The binder covers a patch of β-sheet on BgtE-20039, a protein from Blumeria graminis. The patch offers a strand with backbone groups free to pair, an exposed leucine and threonine, several tyrosines and a flanking arginine.

Target sequence: MRFSSIAIIFQSASIFATVLAGRVTNHILDQWKNFDCEGREFKGTVLDPLRQQAAKRVLDREVPPADESMIMNLKSQVDNLTYVLYVDDYPASYYFQKIEGYSTSLRGGDYFYETDYIYVLDGYGRACAIMMKKSTYHYSATRYEIANAQATYQLCTIST

Starting minibinder, 80 residues long: GKIRVFNNGRVREYDISDIVIDLSSPYPFVPDDDEDIEIIIKDPDVTIEDVTIRPSEDDPNLLEIRVGGVTFLIPPKRKQ

Structure prediction before any mutation:
């Protein structure tokens, strides 16, 4: 193209972002970001103060970046048909911050399920996603031991 | 057995015998009458109002419990 080299690079990056558009979308203001976690809606207008507190911890370097294996797991969940991630350019690191005050748990006879909700922030503290941490506990026959929890992580979808 | 749902300072109680069971299913899952289930929903912004319980459509050995858009899949009862 007769675009400058910068324009060609931007157009190429835009093409790659378009290829990922079925799974990712560009950032908007955090207060307008809404997420759907298996029918439970998290509205940015309500949650953004909690995001701001978490972002401060990231910017103050109080939070280590997420483990690489976890990032690879989350990326494998991206689906062409739904948006699950806000990203303009892929960040070097993601930071996980539990959303305090939100959870759902169920306890029955010898089983216990828990879902926690976690912001996935970039280095600027912007919300890239919300993910669910789903923990399953089963009481052992010894009854003094909660069985080793198996935790799975699943991205919520972006809702509008 | 009873289901107790705790949310936003409220407790709601449901009798498991009052919960709709799809009797047309050839493999209905029926919770043990002795079993008590406690559900805790931490959400300061809304009160969660409804619980539904039905056999899972995909796995006849699982019971589906839906609370405020959250789904739990309960494994088969252990020896009662």
């Amino acid at each position: 193209m007769r675009f400058s080299s910068i324009a060609i690079i931007f157009q190429s990056a835009s093409i790659f972002a378009t290829v990922l558009a079925g799974r990712v979308t560009n950032h908007i203001l955090d207060q307008w970001k809404n997420f759907d976690c298996e029918g439970r809606e998290f509205k940015g207008t309500v949650l953004d103060p909690l995001r701001q507190q978490a972002a401060k911890r990231v910017l103050d370097r109080e939070v280590p970046p997420a483990d690489e294996s976890m990032i690879m797991n989350l990326k494998s969940q991206v689906d062409n048909l739904t948006y699950v991630l806000y990203v303009d350019d892929y960040p070097a690191s993601y930071y996980f911050q539990k959303i305090e005050g939100y959870s759902t748990s169920l306890r029955g006879g010898d089983y216990f399920y828990e879902t926690d909700y976690i912001y996935v922030l970039d280095g600027y503290g912007r919300a890239c996603a919300i993910m669910m941490k789903k923990s399953t506990y089963h009481y052992s026959a010894t009854r003094y031991e909660i069985a080793n929890a198996q935790a799975t992580y699943q991205l919520c979808t972006i809702s509008t | 057995g009873k289901i107790r749902v705790f949310n936003n300072g409220r407790v709601r109680e449901y009798d498991i015998s009052d919960i709709v069971i799809d009797l047309s299913s050839p493999y209905p899952f029926v919770p043990d009458d002795d079993e008590d289930i406690e559900i805790i929903i931490k959400d300061p912004d809304v009160t969660i109002e409804d619980v539904t319980i039905r056999p899972s459509e995909d796995d006849p050995n699982l019971l589906e419990i839906r609370v405020g858009g959250v789904t739990f899949l309960i494994p088969p009862k252990r020896k009662q």

All structures and outcomes here are computed, so each verdict reflects a predicted interface score and no measurement of affinity.

In the starting model, binder E38, I40 and K42, on strand 3, pair through their backbones with target R107, S105 and S103. Binder I37, I39, I65, F72 and I74 gather around target L106, while the loop after strand 3 meets target R40 and Y102. Each candidate is made from the parent, the best design so far, and all substitutions are in the binder.

What comes of E to K at position 38 together with P to L at position 44? The candidate scores far below the parent. Binder E38 pairs with target R107, and the loop residue P44 rests on target Y102. Lysine may be repelled by the arginine, and losing proline may loosen the loop, but the candidate has no reliable modelled pose in which to check either idea.

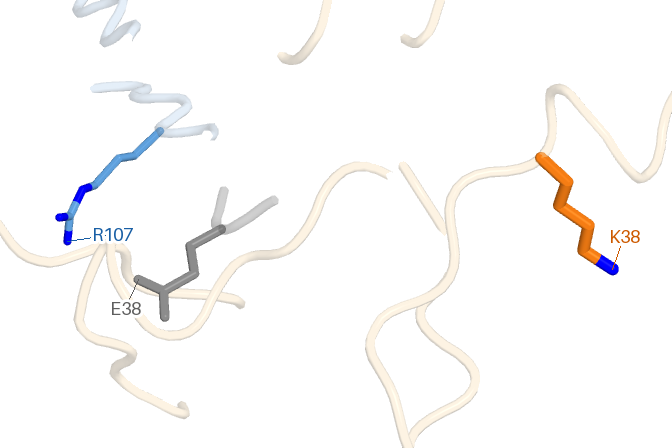
E to K at binder position 38 beside target R107, with the old side chain gray, the new one orange and the target blue. These views use one predicted model apiece and draw its polar contacts as dashes; the discussion ignores those that don't recur across predictions.

How does E to Q at position 38 fare alongside F to Y at position 72? By the score, it is far inferior. Glutamine could in principle keep the backbone bond to target R107. Binder F72, on strand 6, lies across target T104, S105 and L106, where an added hydroxyl may be hard to bury. The new complex is too uncertain to confirm this.

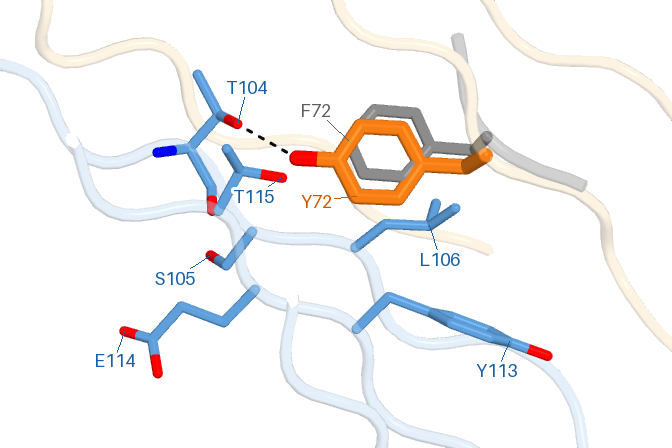
F to Y at binder position 72, with target T104, S105, L106 and Y113.

What about E to Q at position 35 with D to E at position 43? This pair scores far below the parent. Binder E35 only grazes target G109 and Y111, whereas D43 forms a salt bridge with target R40 and leans on Y102. Glutamate keeps the charge but reaches farther, which may spoil that fit. No dependable placement emerges for the candidate.

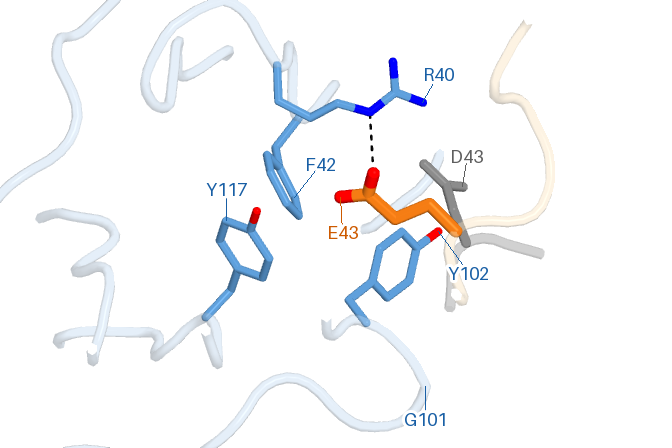
D to E at binder position 43, near target R40 and Y102.

Where do V to E at position 70 and I to Y at position 74 leave the design? They leave it far inferior by the score, with its docking unresolved. In the parent's strand 6, V70 touches target R40 and T104, and I74 touches target L106 and Y113. Burying a carboxylate may cost more than the nearby arginine repays, and tyrosine may crowd the leucine.

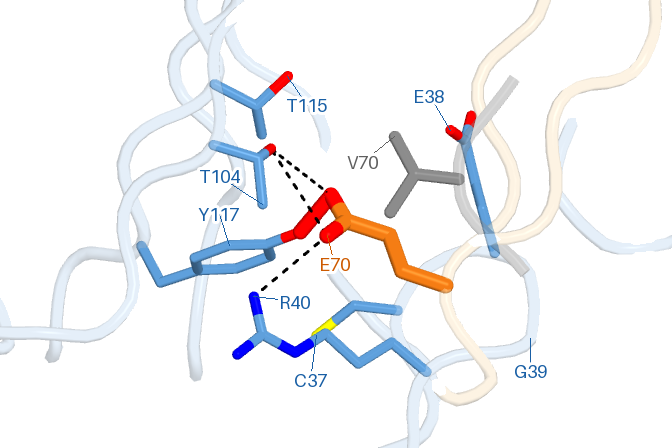
V to E at binder position 70, among target R40, T104 and T115.

What follows from E to A at position 38 plus K to Y at position 42? The candidate scores far below the parent and cannot be placed with confidence. Both original residues pair with the target strand, and binder K42 also lies against target Y102 and S103. Side chains can influence backbone pairing through strand preference or bulk, which may be the trouble here.

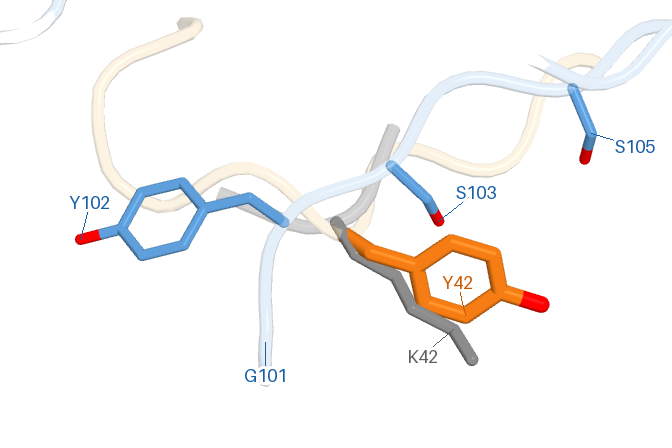
K to Y at binder position 42, with target Y102, S103 and S105.

How do I to V at position 39 and P to I at position 75 compare with the parent? They are far inferior by the score. Binder I39 sits against target L106, and P75 against target Y113. Valine offers less nonpolar surface and isoleucine removes proline's backbone restraint, but without a trustworthy pose these remain possible causes only.

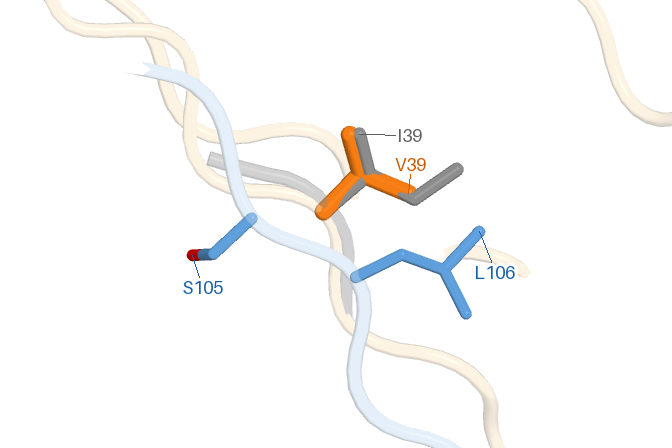
I to V at binder position 39, beside target S105 and L106.

What is the effect of I to V at position 37 with L to I at position 73? The result scores below the parent. Binder V37 still meets target L106, position 73 loses its faint touch on target Y113, and binder K42 gains contact with target G101. Thinner cover over the leucine is a plausible cost, though the substitutions are not tested separately.

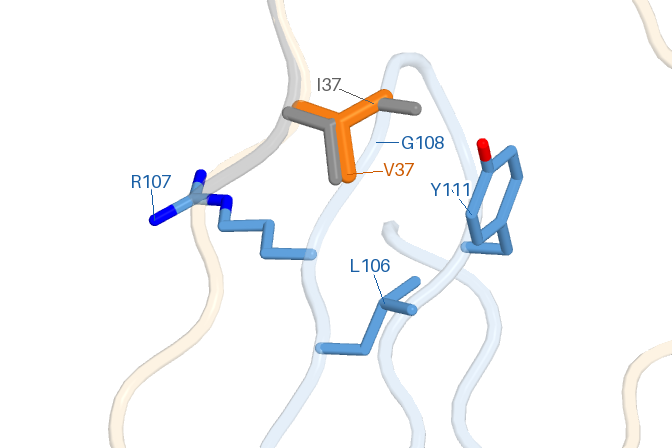
I to V at binder position 37, with target L106, R107 and Y111.

And E to D at position 35 with I to M at position 39? This candidate is inferior by the score. The shorter D35 brushes target G109 but no longer Y111, while M39 keeps contact with target L106. Binder E38 even gains a salt bridge to target R107. Flexible methionine may support the strand less well than β-branched isoleucine.

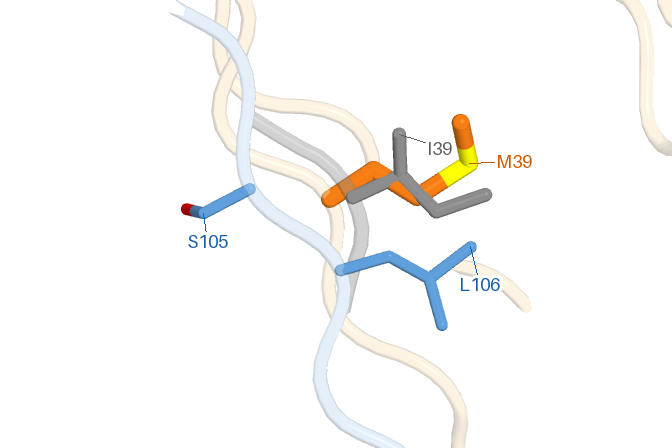
I to M at binder position 39, next to target S105 and L106.

What happens when D to E at position 43 accompanies I to V at position 74? The design scores far below the parent, and its pose is uncertain. Valine shortens a side chain that reaches target L106 and Y113, while glutamate lengthens the partner of target R40. Both candidates with E43 do badly, which suggests that aspartate's length matters, although each has another substitution.

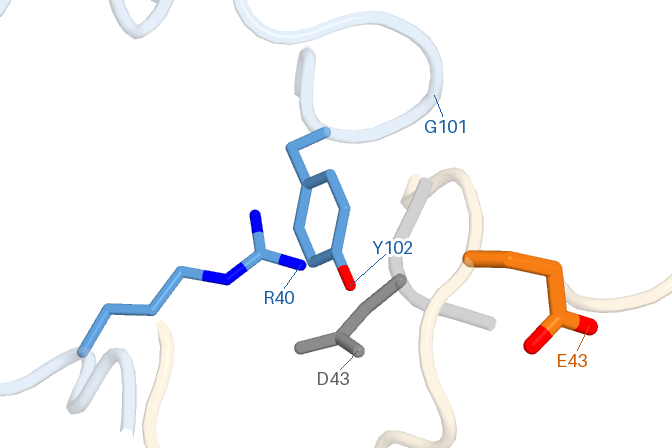
D to E at binder position 43, with target R40, G101 and Y102.

How does the design respond to S to P at position 24 and D to L at position 32? It scores above the parent, and both substitutions are carried forward. Position 24 lies in a loop and position 32 in helix 2, and neither has a lasting contact with the target before or after. The contacts do not explain the gain; an effect on the binder's own fold is possible.

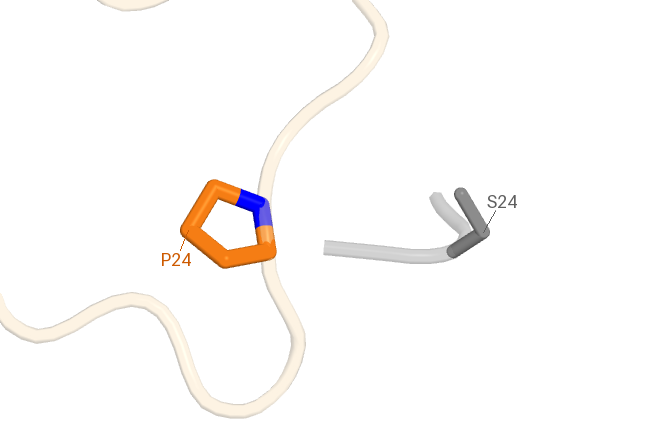
S to P at binder position 24, with no target residue near enough to draw.

What do I to M at position 65 and R to L at position 66 bring? They make the design inferior by the score. On strand 5, methionine skims target L106 much as the parent's isoleucine does, while leucine gives up arginine's slight contact with target E38. Binder K42 and D43 gain packing, but I74 leaves target Y113 and T71 loses its hydrogen bond to the backbone of target E38. Strand 6 may be less well seated.

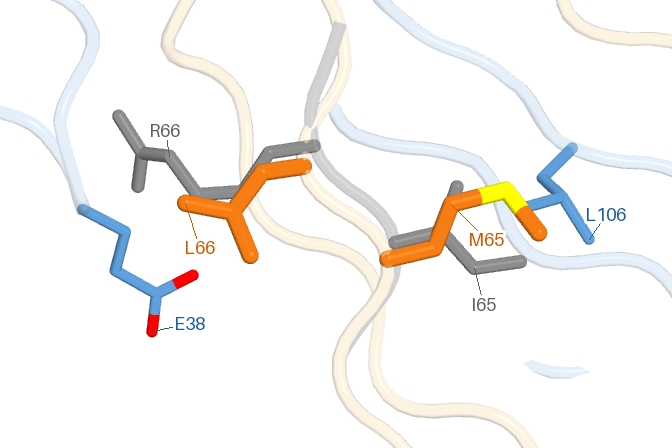
I to M at binder position 65 and R to L at position 66, with target E38 and L106.

How does I to L at position 37 do with P to V at position 44? The combination scores far below the parent and yields no convincing arrangement. The original residues contact target L106 and Y102, respectively. Both replacements remain nonpolar, so shape or backbone preference may be at fault.

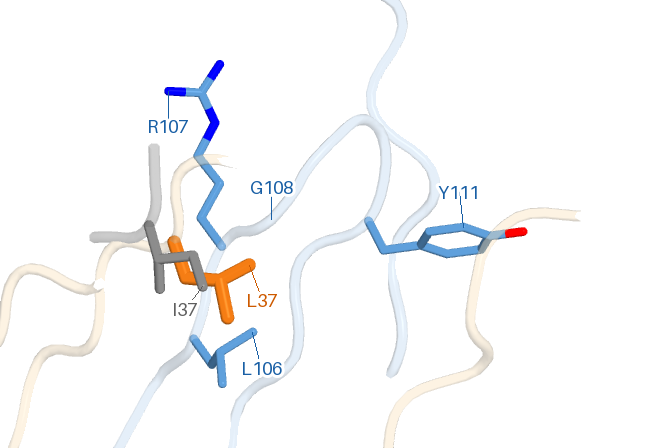
I to L at binder position 37, near target L106, R107 and Y111.

What results from V to E at position 46 and R to S at position 66? By the score, the candidate is far inferior. Binder V46 lies against target R40, but glutamate finds no steady partner despite its complementary charge. Serine loses the light contact with target E38. Although binder K42 and D43 gain contacts, the parent's salt bridge from D45 to target R40 disappears, suggesting that the loop holds the arginine less well.

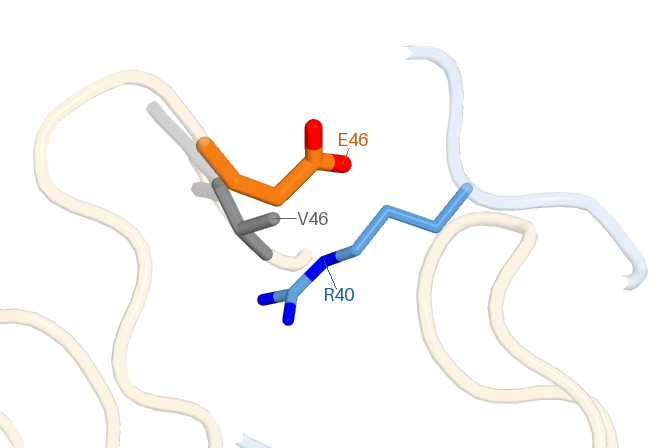
V to E at binder position 46, beside target R40.

Where does F to L at position 72 with P to D at position 75 stand? It scores far below the parent, with no credible docking. Leucine replaces the broad ring over target T104, S105 and L106, and aspartate puts a charge where proline meets target Y113. Either could weaken the modelled nonpolar packing.

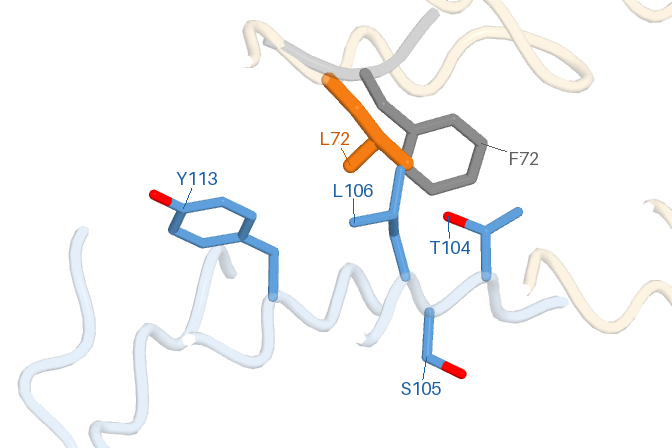
F to L at binder position 72, with target T104, S105, L106 and Y113.

What if F to M at position 72 comes with L to A at position 73? The design is far inferior by the score. Methionine reaches target T104 and Y113 but loses S105 and L106, and alanine falls short of target Y113. Binder I41 and V70 also leave target T104, with V70 now touching target R40, and T71 loses its hydrogen bond. The ring may help organize its neighbours.

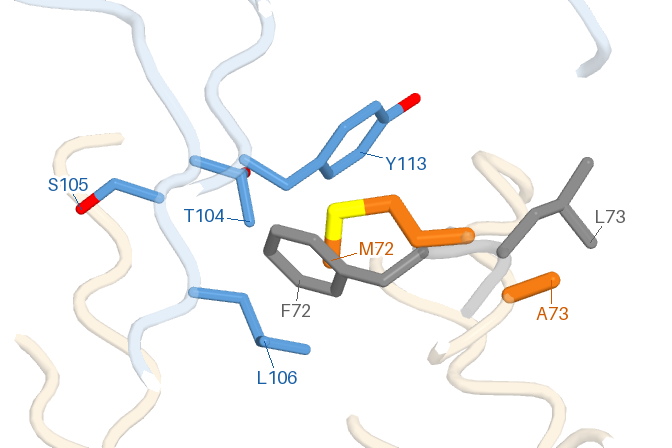
F to M at binder position 72 and L to A at position 73, with target T104, S105, L106 and Y113.

How about E to M at position 38 with F to M at position 72? This scores far below the parent. The prediction is too unsure to show whether pairing with target R107 survives. Methionine may be a poor stand-in for a flat ring over target L106, though the lost charge at position 38 could contribute.

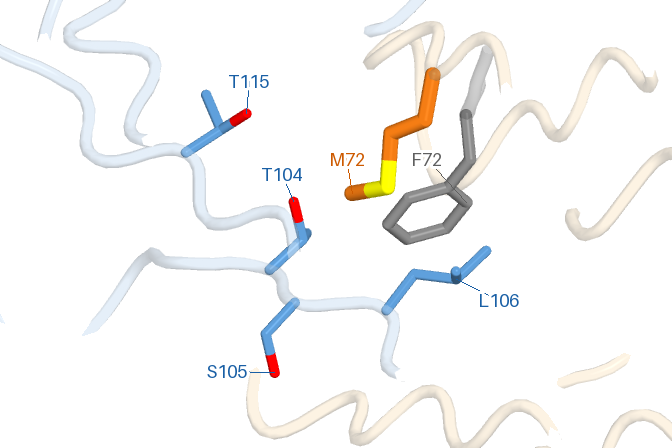
F to M at binder position 72, among target T104, S105, L106 and T115.

What do D to E at position 45 and F to Y at position 72 produce? The candidate is far inferior by the score. Binder E45 keeps the salt bridge to target R40 and touches target V46, but loses the hydrogen bond to target Y102. Binder Y72 retains only target T104. Elsewhere, binder E35 gains a hydrogen bond to the backbone of target G109, while T71 loses its bond to target E38. The ring's departure from target S105 and L106 is a likely contributor.

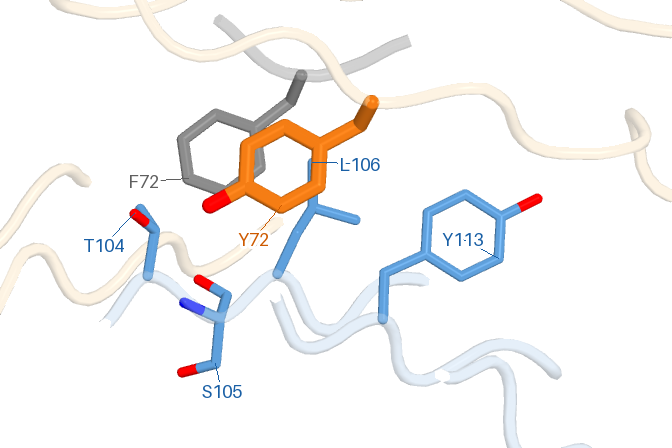
F to Y at binder position 72, beside target T104, S105, L106 and Y113.

How do I to A at position 37 and I to Y at position 41 turn out? They score far below the parent, leaving the binder's placement in doubt. Alanine removes most of a side chain that covers target L106, while tyrosine adds bulk at target T104. A gap at one end of the strand and crowding at the other could disturb its pairing.

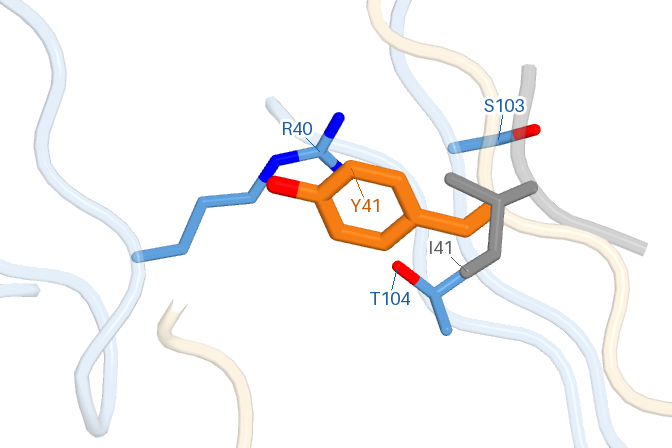
I to Y at binder position 41, with target R40, S103 and T104.

What comes of I to T at position 40 with V to Y at position 46? The candidate is superior by the score, and both substitutions are kept. Threonine, polar but still β-branched, preserves the backbone bond to target S105. Tyrosine maintains contact with target R40, where an aromatic face could suit the positive charge. Binder K42, D45 and I65 gain packing against target S103, R40 and L106, respectively, while I41 leaves target T104, and D45 and T71 lose their hydrogen bonds to target Y102 and E38. Neither substitution can be credited alone.

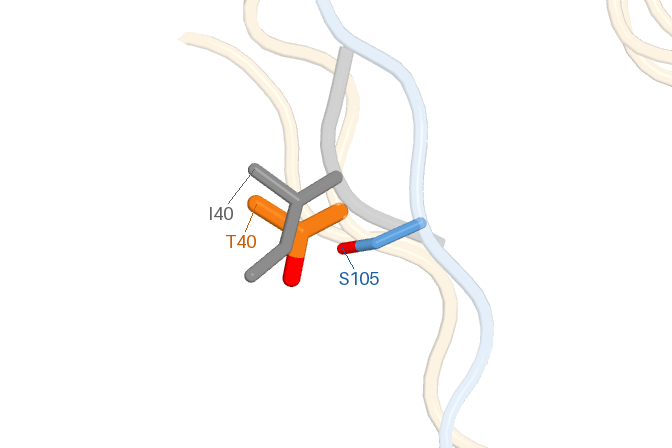
I to T at binder position 40, beside target S105.

The best design overall carries S to P at position 24, D to L at position 32, I to T at position 40 and V to Y at position 46. It scores far above the start, and its interface is predicted with confidence.

Final sequence: GKIRVFNNGRVREYDISDIVIDLPSPYPFVPLDDEDIEITIKDPDYTIEDVTIRPSEDDPNLLEIRVGGVTFLIPPKRKQ

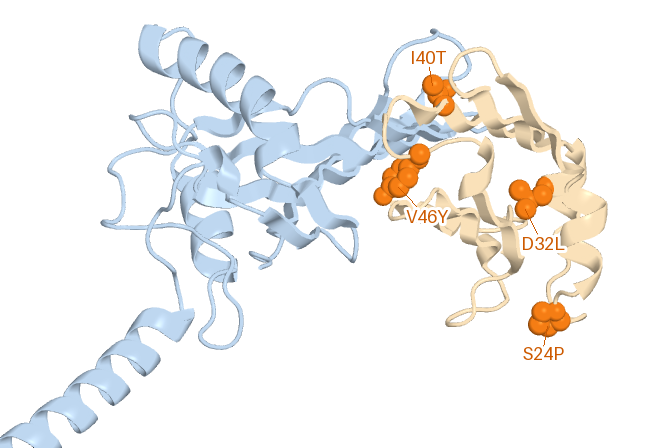
The whole final complex, with the target pale blue, the binder pale orange and the side chains that differ from the start as orange spheres.

Against this target, the predictions favor a binder strand whose positions 38, 40 and 42 pair with target R107, S105 and S103, with glutamate, threonine and lysine there in the best design. They favor isoleucines at binder positions 37, 39, 65 and 74 around target L106, valines at 67 and 70 against target T104, and phenylalanine at 72 spanning both. In the binder loop, they favor aspartates at 43 and 45 for salt bridges to target R40, proline at 44 against target Y102, and an uncharged packing residue such as tyrosine at 46.

Because the substitutions come in pairs, advice on any single position is an inference. With that limit, the predictions argue against replacing binder F72, trimming or reshaping the isoleucines around target L106, lengthening the loop aspartates, removing the prolines at 44 and 75, or putting acids at packing positions 46 and 70, even with a target arginine close by.